User: Two sequences to start from. The target is a PRC-barrel domain-containing protein from Vibrio, possibly just one domain of it: MELKDVLKLSPTQSLKRTSYRTKGSMAEKDLYEYDVLDLDGNCVGKVLHVDEVTRQGVNRQYVKHTDSNGEVILEQNW
The binder is a 114-residue nanobody, numbered straight along the chain rather than by an antibody scheme: QVQLVESGGGLVQAGGSLRLSCAASGSLSSFYVEGWYRQAPGKQRELVAAINFAGGTFYADSVKGRFTLSRDNAKNTVYLQMNSLKPEDTAVYYCNVVNLENYWGQGTQVTVSS
Where does the binder sit, and what holds it there?

Model: On a largely greasy patch with polar edges, touched mainly by the three CDR loops. In CDR1, F31 packs against target L3, L15 and Y34, and its backbone hydrogen-bonds to the backbone of target L15. V33 lies against target T12, Q13 and S14. In CDR2, the N52 side chain hydrogen-bonds to the backbone of target S10 and rests on target P11, F53 covers target K4 and L9, and F58 meets target T12. In CDR3, V98 sits on target L39 and L100 on target K16. Framework residue L47 also reaches target L39. All of this, rankings included, is a structure model's prediction, and no experiment has checked it.

User: The first candidate carries four mutations: F31A, Y32M, I51P and L100T. What is at stake?

Model: F31 and L100 make the contacts just described, while Y32 only grazes target S14 and I51 only grazes target P11. The candidate ranks lower than the starting design, which stays the baseline. The model settles on no reliable placement, so there are no new contacts to read. Alanine at 31 gives up a large aromatic surface, which probably matters, but four mutations made together can't be separated.

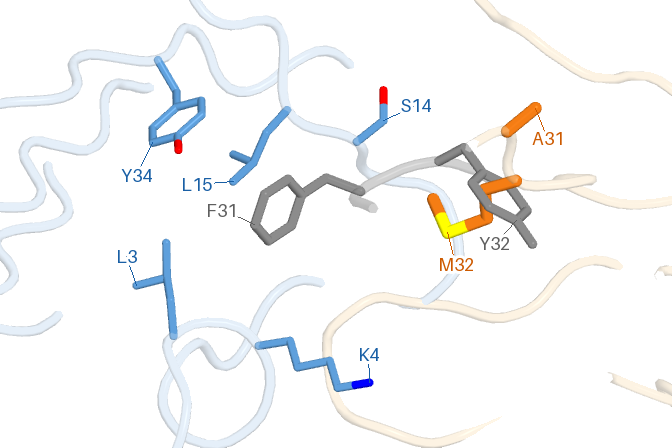
F31A and Y32M laid onto the earlier design's pose near target L3, K4, S14, L15 and Y34, with old side chains gray, new ones orange and target residues blue. Dashes in these pictures mark polar contacts in a single prediction; the description keeps to bonds found in a majority of the models.

User: Now L100G alone, on that same starting design. L100 packs on target K16, so what does removing its side chain do?

Model: This candidate is superior by the score and becomes the baseline. G100 makes only slight contact with target K16 and L37, while V33 now also packs on target L39. One likely reason is that a greasy leucine is a poor partner for a charged lysine, so little is lost when it goes.

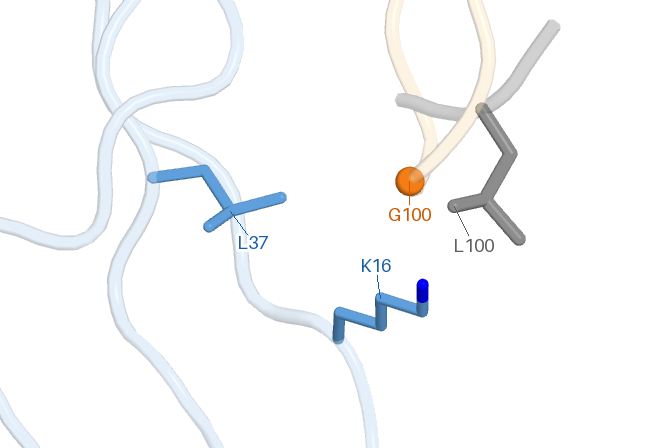
L100G beside target K16 and L37.

User: With G100 in place, consider F31Y plus G56A. What do the old residues do?

Model: F31 has its packing on target L3, L15 and Y34 and its backbone bond to target L15. G56 merely brushes target P11. Together the mutations are predicted to boost binding, and the pair is carried forward as the new baseline. Y31 keeps every contact F31 had, and A56 now packs on target P11. Elsewhere, N52 adds a backbone-to-backbone hydrogen bond with target P11, the N102 side chain bonds to the backbone of target L39, and F58 trades target T12 for P11. Alanine's extra methyl may help cover the proline, but the pair doesn't show which mutation earns the gain.

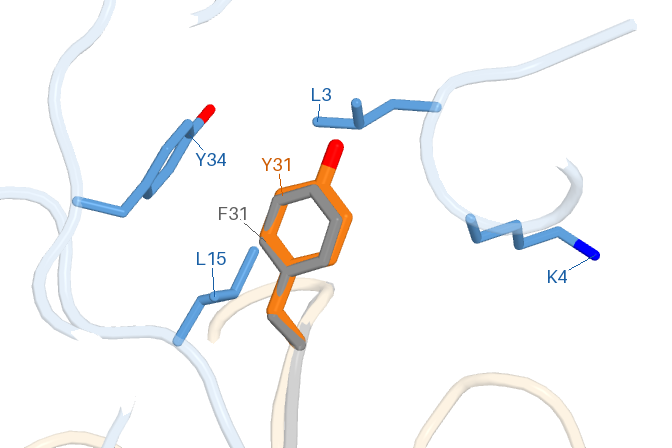
F31Y against target L3, K4, L15 and Y34.

User: F58 now packs on target P11. What about F58Y by itself?

Model: It ranks about level with the baseline, which is kept. Y58 packs on target P11 just as F58 did. The two side chains share the same ring, and the added hydroxyl finds no new partner in the model, which probably explains the tie.

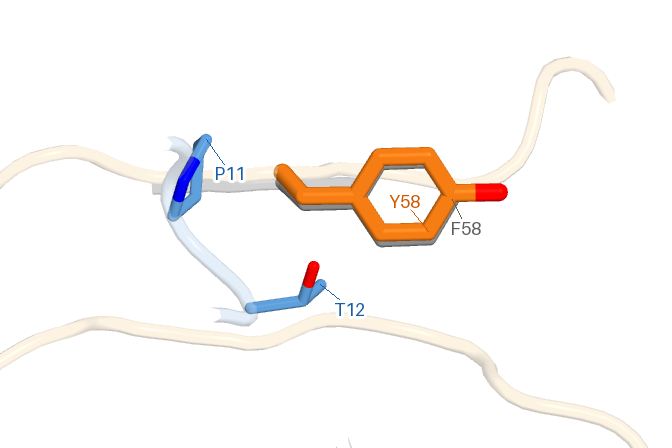
F58Y near target P11 and T12.

User: And E101S? Does E101 touch anything?

Model: Nothing steadily. Predicted affinity is essentially unchanged, and the baseline stays. S101 has no steady target contact either. V33 loses its packing on target L39, and N52 loses its backbone bond to target P11, yet the ranking hardly moves, so those two contacts may not count for much.

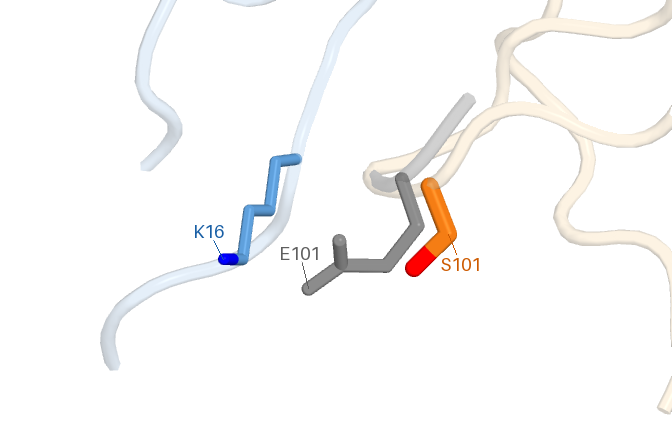
E101S, with target K16 drawn.

User: Next, F53R with T57H. F53 covers target K4 and L9, and T57 lightly touches target P11.

Model: The pair is expected to hurt, and badly, so the baseline stands. No dependable pose comes out. Arginine puts a positive charge where the baseline has a greasy ring beside target K4, itself positive, so repulsion is a plausible cause. The part played by T57H is unknown.

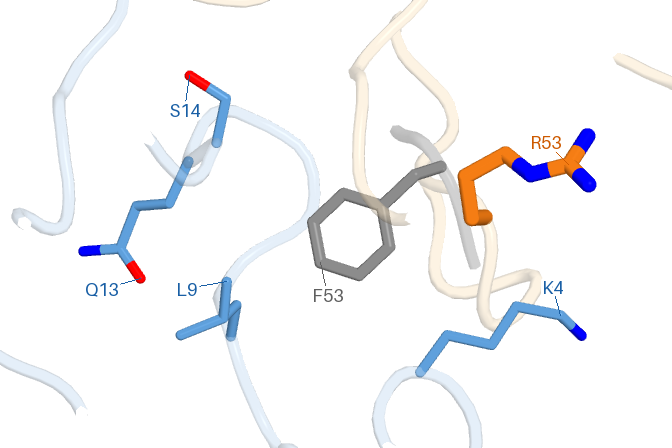
F53R near target K4, L9, Q13 and S14.

User: Take A56H alone. A56 packs on target P11, so would a bigger ring there cover more?

Model: By the score it is inferior, and A56 stays in the baseline. H56 still packs on target P11, and F58 even regains target T12. The listed contacts therefore don't explain the drop. Histidine's greater bulk may simply suit this spot less well.

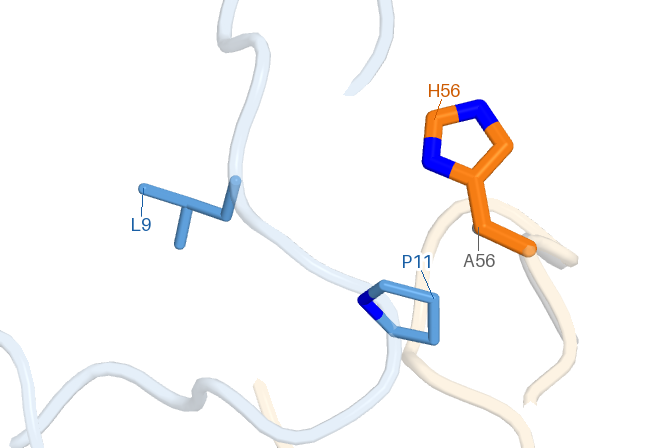
A56H beside target L9 and P11.

User: The next candidate has four mutations: Y31G, V33I, F53Y and E101P. What do they replace?

Model: Y31 holds target L3, L15 and Y34, V33 packs on target T12, Q13, S14 and L39, F53 covers target K4 and L9, and E101 has no steady contact. The candidate ranks far lower, and the baseline is unchanged. The model finds no trustworthy placement. Glycine at 31 removes the whole aromatic side chain, a likely contributor, though the set doesn't isolate it.

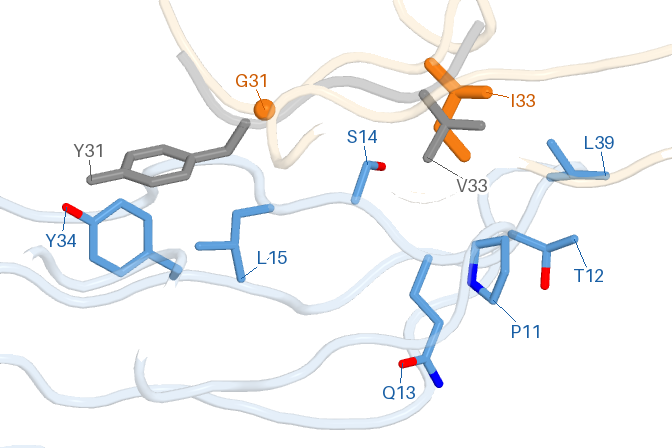
Y31G and V33I near target P11, T12, Q13, S14, L15, Y34 and L39.

User: Position 53 again, with F53Q and T57I. The old contacts are F53 on target K4 and L9, and T57's light touch on target P11. Does a polar, uncharged side chain do the job?

Model: The pair is predicted to diminish binding, so the baseline remains. Q53 only skims target K4 and leaves target L9, while I57 touches target P11 as lightly as T57 did. Y31 picks up target K4, but V98 loses its packing on target L39, N102 its bond to that residue's backbone, and N52 its backbone bond to target P11. Glutamine offers less greasy surface than phenylalanine, a reasonable if unproven explanation.

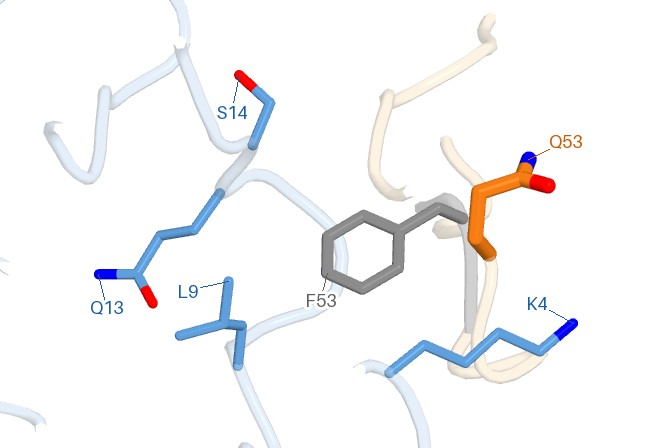
F53Q near target K4, L9, Q13 and S14.

User: Now Y31F, A56S, F58Y and G100L together. Two of these put back starting residues.

Model: Yes, F31 and L100. In the baseline, Y31 packs on target L3, L15 and Y34, A56 and F58 both pack on target P11, and G100 slightly touches target K16 and L37. The combination ranks far lower and is dropped. Even so, F31 repeats all of Y31's contacts, and S56 and Y58 stay on target P11. L100 only grazes target K16, while N52's backbone bond to target P11 and N102's bond to the backbone of target L39 disappear. F58Y was neutral alone, so suspicion falls on the other three, without singling one out.

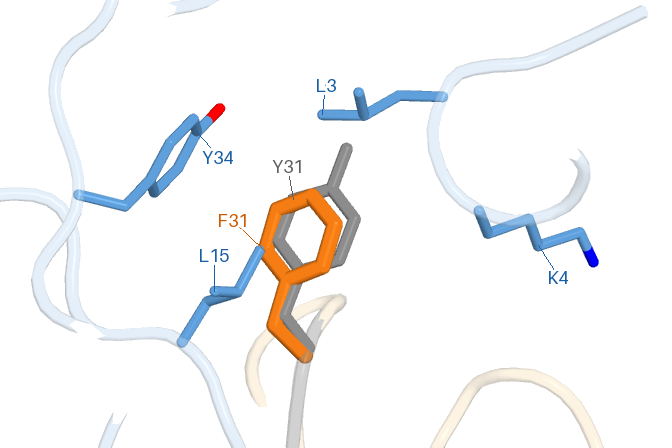
Y31F against target L3, K4, L15 and Y34.

User: What about N52Q with F53I? N52 bonds to the backbones of target S10 and P11 and packs on P11, and F53 covers target K4 and L9.

Model: Predicted affinity decreases sharply, and the baseline holds. No firm pose emerges. Glutamine keeps asparagine's amide but is longer, and isoleucine is greasy but lacks the ring. Either change could disturb the fit, and this candidate can't say which does.

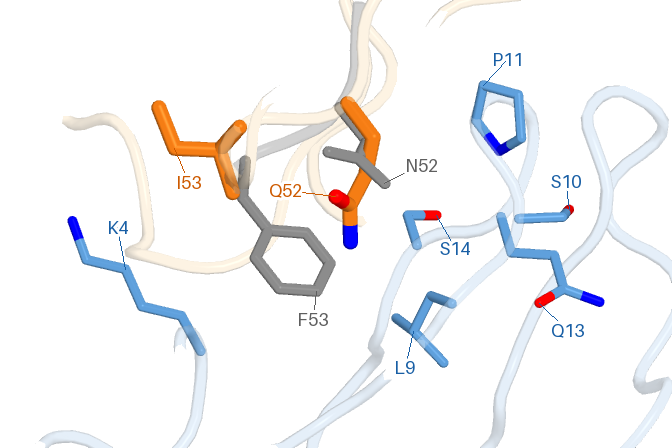
N52Q and F53I near target K4, L9, S10, P11, Q13 and S14.

User: Y31T is a single mutation. Threonine keeps a hydroxyl but loses the ring that packs on target L3, L15 and Y34. Is that enough?

Model: Not by these predictions: it ranks far below the baseline, which is kept. T31 retains the backbone bond to target L15, and its side chain adds another to that residue's backbone. Its packing, however, shrinks to target L15 alone, with L3 and Y34 given up. The extra hydrogen bond apparently doesn't make up for the lost aromatic surface.

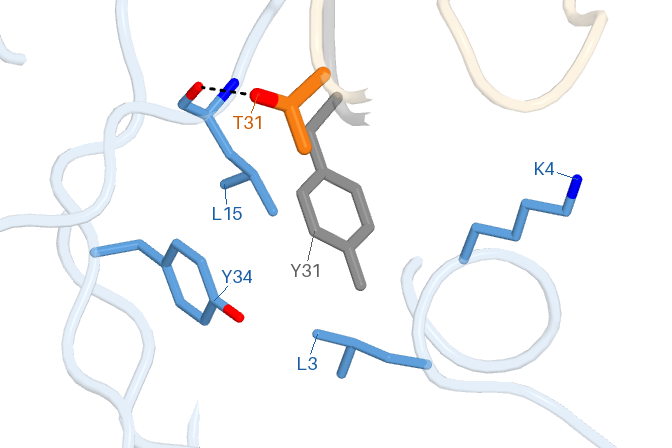
Y31T against target L3, K4, L15 and Y34.

User: Next come V33D, F58L, G100R and E101D.

Model: V33 packs on target T12, Q13, S14 and L39, F58 packs on target P11, G100 lightly touches target K16 and L37, and E101 has no steady contact. The set is far inferior by the score, so nothing changes in the baseline. The pose can't be trusted. Aspartate at 33 places a charge where a greasy side chain met target L39, a likely penalty, but it shares the blame with three other mutations.

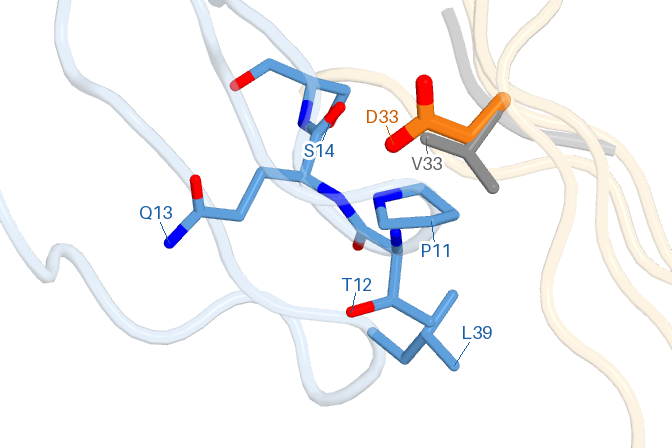
V33D laid onto the earlier design's pose near target P11, T12, Q13, S14 and L39.

User: Y31R, on its own? Arginine is long and could still reach target L3, L15 and Y34.

Model: It is expected to hurt a great deal, and Y31 stays. The model can't place this candidate reliably, so any new contacts are unknown. Arginine brings a positive charge to a spot lined by two leucines and a tyrosine, which probably suits it poorly.

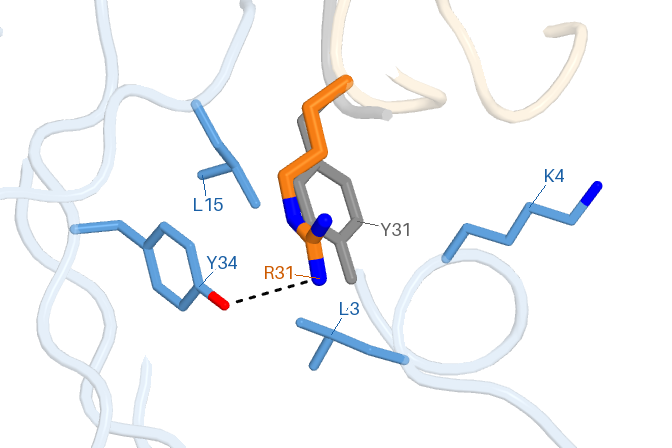
Y31R near target L3, K4, L15 and Y34.

User: Now F58Y with G100L. F58 packs on target P11, and G100 barely reaches target K16 and L37.

Model: The candidate ranks lower, and the baseline is retained. Y58 keeps target P11, L100 only skims target K16, and F53 gains target L15, but N102 loses its bond to the backbone of target L39. Because F58Y alone was neutral, the leucine is the likelier cost, in line with the earlier gain from removing it.

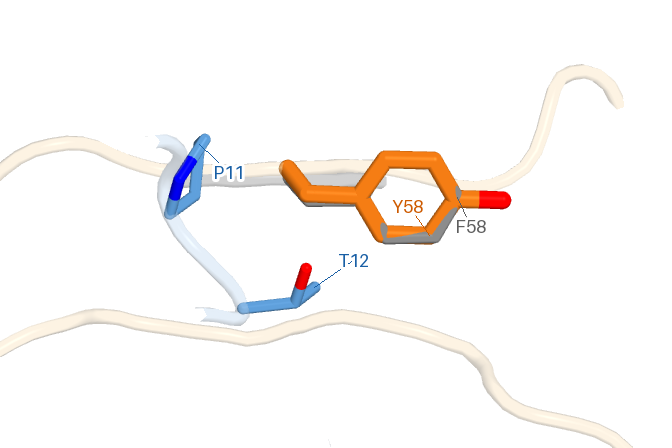
F58Y near target P11 and T12.

User: Y31R returns, this time with N52R. Could a second arginine change the picture?

Model: Y31's packing and N52's bonds to the backbones of target S10 and P11 are both at risk. The double mutant is predicted to diminish binding severely, and the baseline stands. Again there is no reliable pose. Y31R was already very costly alone, so the pair says little about N52R, although arginine is much bulkier than asparagine.

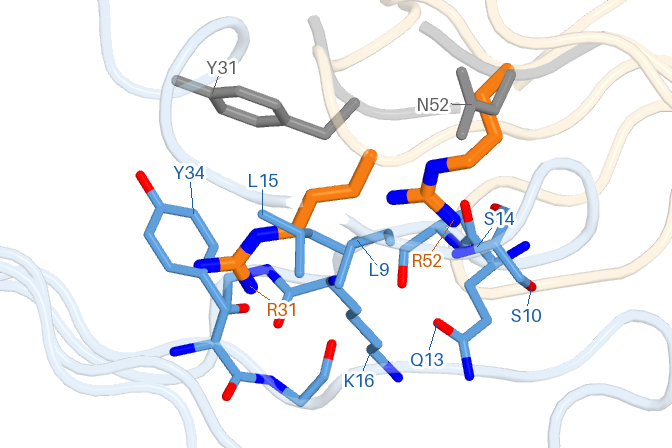
Y31R and N52R laid onto the earlier design's pose near target L9, S10, Q13, S14, L15, K16, R17, Y34 and D35.

User: Consider V33D, A50P, N96D and N102K.

Model: V33 packs on target T12, Q13, S14 and L39, A50 slightly touches target P11 and T12, N96 slightly touches target L39, and N102's side chain bonds to that residue's backbone. The group ranks far lower, leaving the baseline as it was. No placement is dependable. Three of the four mutations bring in a charge around a mostly uncharged area, a plausible problem, but no single one can be held responsible.

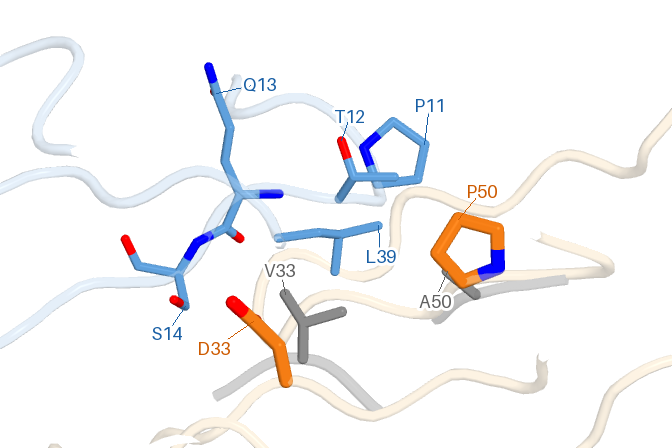
V33D and A50P laid onto the earlier design's pose near target P11, T12, Q13, S14 and L39.

User: And Y32N, F58Y, V98A and E101S together?

Model: Y32 grazes target S14, F58 packs on target P11, V98 packs on target L39, and E101 touches nothing steadily. This candidate ranks far higher and becomes the baseline. N32 still grazes target S14, Y58 stays on target P11, and A98 only lightly touches target S14 and L39. The N99 side chain now bonds to the backbone of target L15, and F53 packs on that residue too. In exchange, L47's packing on target L39, N52's backbone bond to target P11 and N102's bond to target L39 are lost. F58Y and E101S were each neutral alone, so the gain probably rests on Y32N, V98A or the combination.

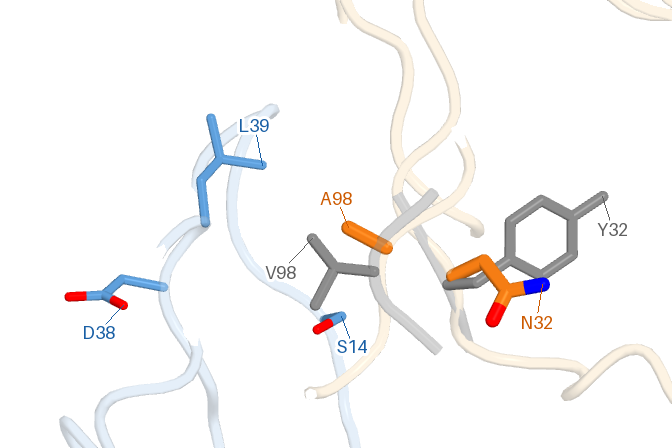
Y32N and V98A near target S14, D38 and L39.

User: On that new baseline, N52L. N52's side chain bonds to the backbone of target S10 and packs on target P11. Would a greasy residue do?

Model: Predicted affinity drops steeply, and N52 is kept. No credible pose results. Leucine is close to asparagine in size but can't form a side-chain hydrogen bond, so losing the link to target S10 is the likely cause.

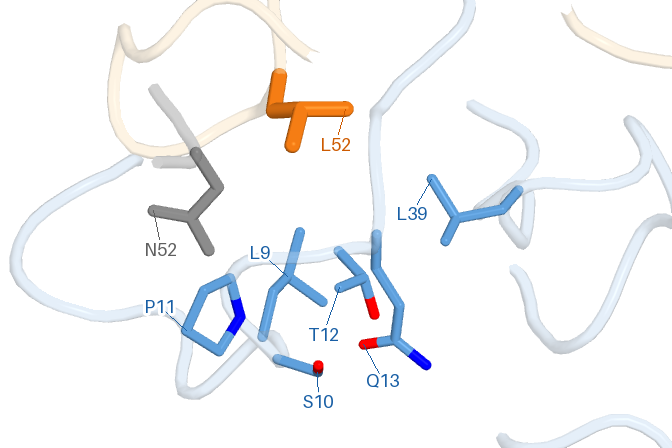
N52L near target L9, S10, P11, T12, Q13 and L39.

User: Which design stands as the best overall, and how does it differ from the start?

Model: The one with Y32N, F58Y, V98A and E101S, added to L100G, F31Y and G56A. It ranks far higher than the starting design, and its interface is modelled with confidence. Its sequence: QVQLVESGGGLVQAGGSLRLSCAASGSLSSYNVEGWYRQAPGKQRELVAAINFAGATYYADSVKGRFTLSRDNAKNTVYLQMNSLKPEDTAVYYCNVANGSNYWGQGTQVTVSS

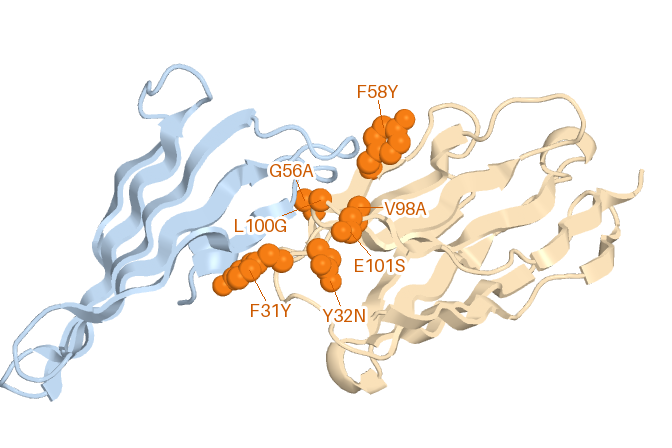
The whole complex, target pale blue and binder pale orange, with side chains that differ from the start as orange spheres.

User: What does this target want from a binder, then?

Model: The predictions favor an aromatic residue at 31, filling the greasy pocket of target L3, L15 and Y34. Tyrosine is in the best design, and phenylalanine makes the same contacts, while threonine and arginine each cost heavily alone.

At 52 they favor asparagine, bonded to the backbone of target S10. Leucine alone fails badly in the model, and glutamine and arginine appear only in losing combinations.

Phenylalanine at 53 is the safest choice, covering target K4 and L9 and, in the best design, S14 and L15. Arginine, glutamine, isoleucine and tyrosine all rank lower there, though always with other mutations alongside. Valine at 33 has similar, equally mixed support against aspartate and isoleucine.

Next to target P11, a small alanine suits position 56 better than histidine, and 58 accepts phenylalanine or tyrosine equally. In CDR3, glycine is favored over leucine at 100, and 101 tolerates glutamate or serine. N32 and A98 belong to the best design, where N99 bonds to target L15, but their separate worth is untested.

What to avoid is losing the ring at 31, losing asparagine at 52, and, more tentatively, placing charges against the greasy patch or a positive charge beside target K4.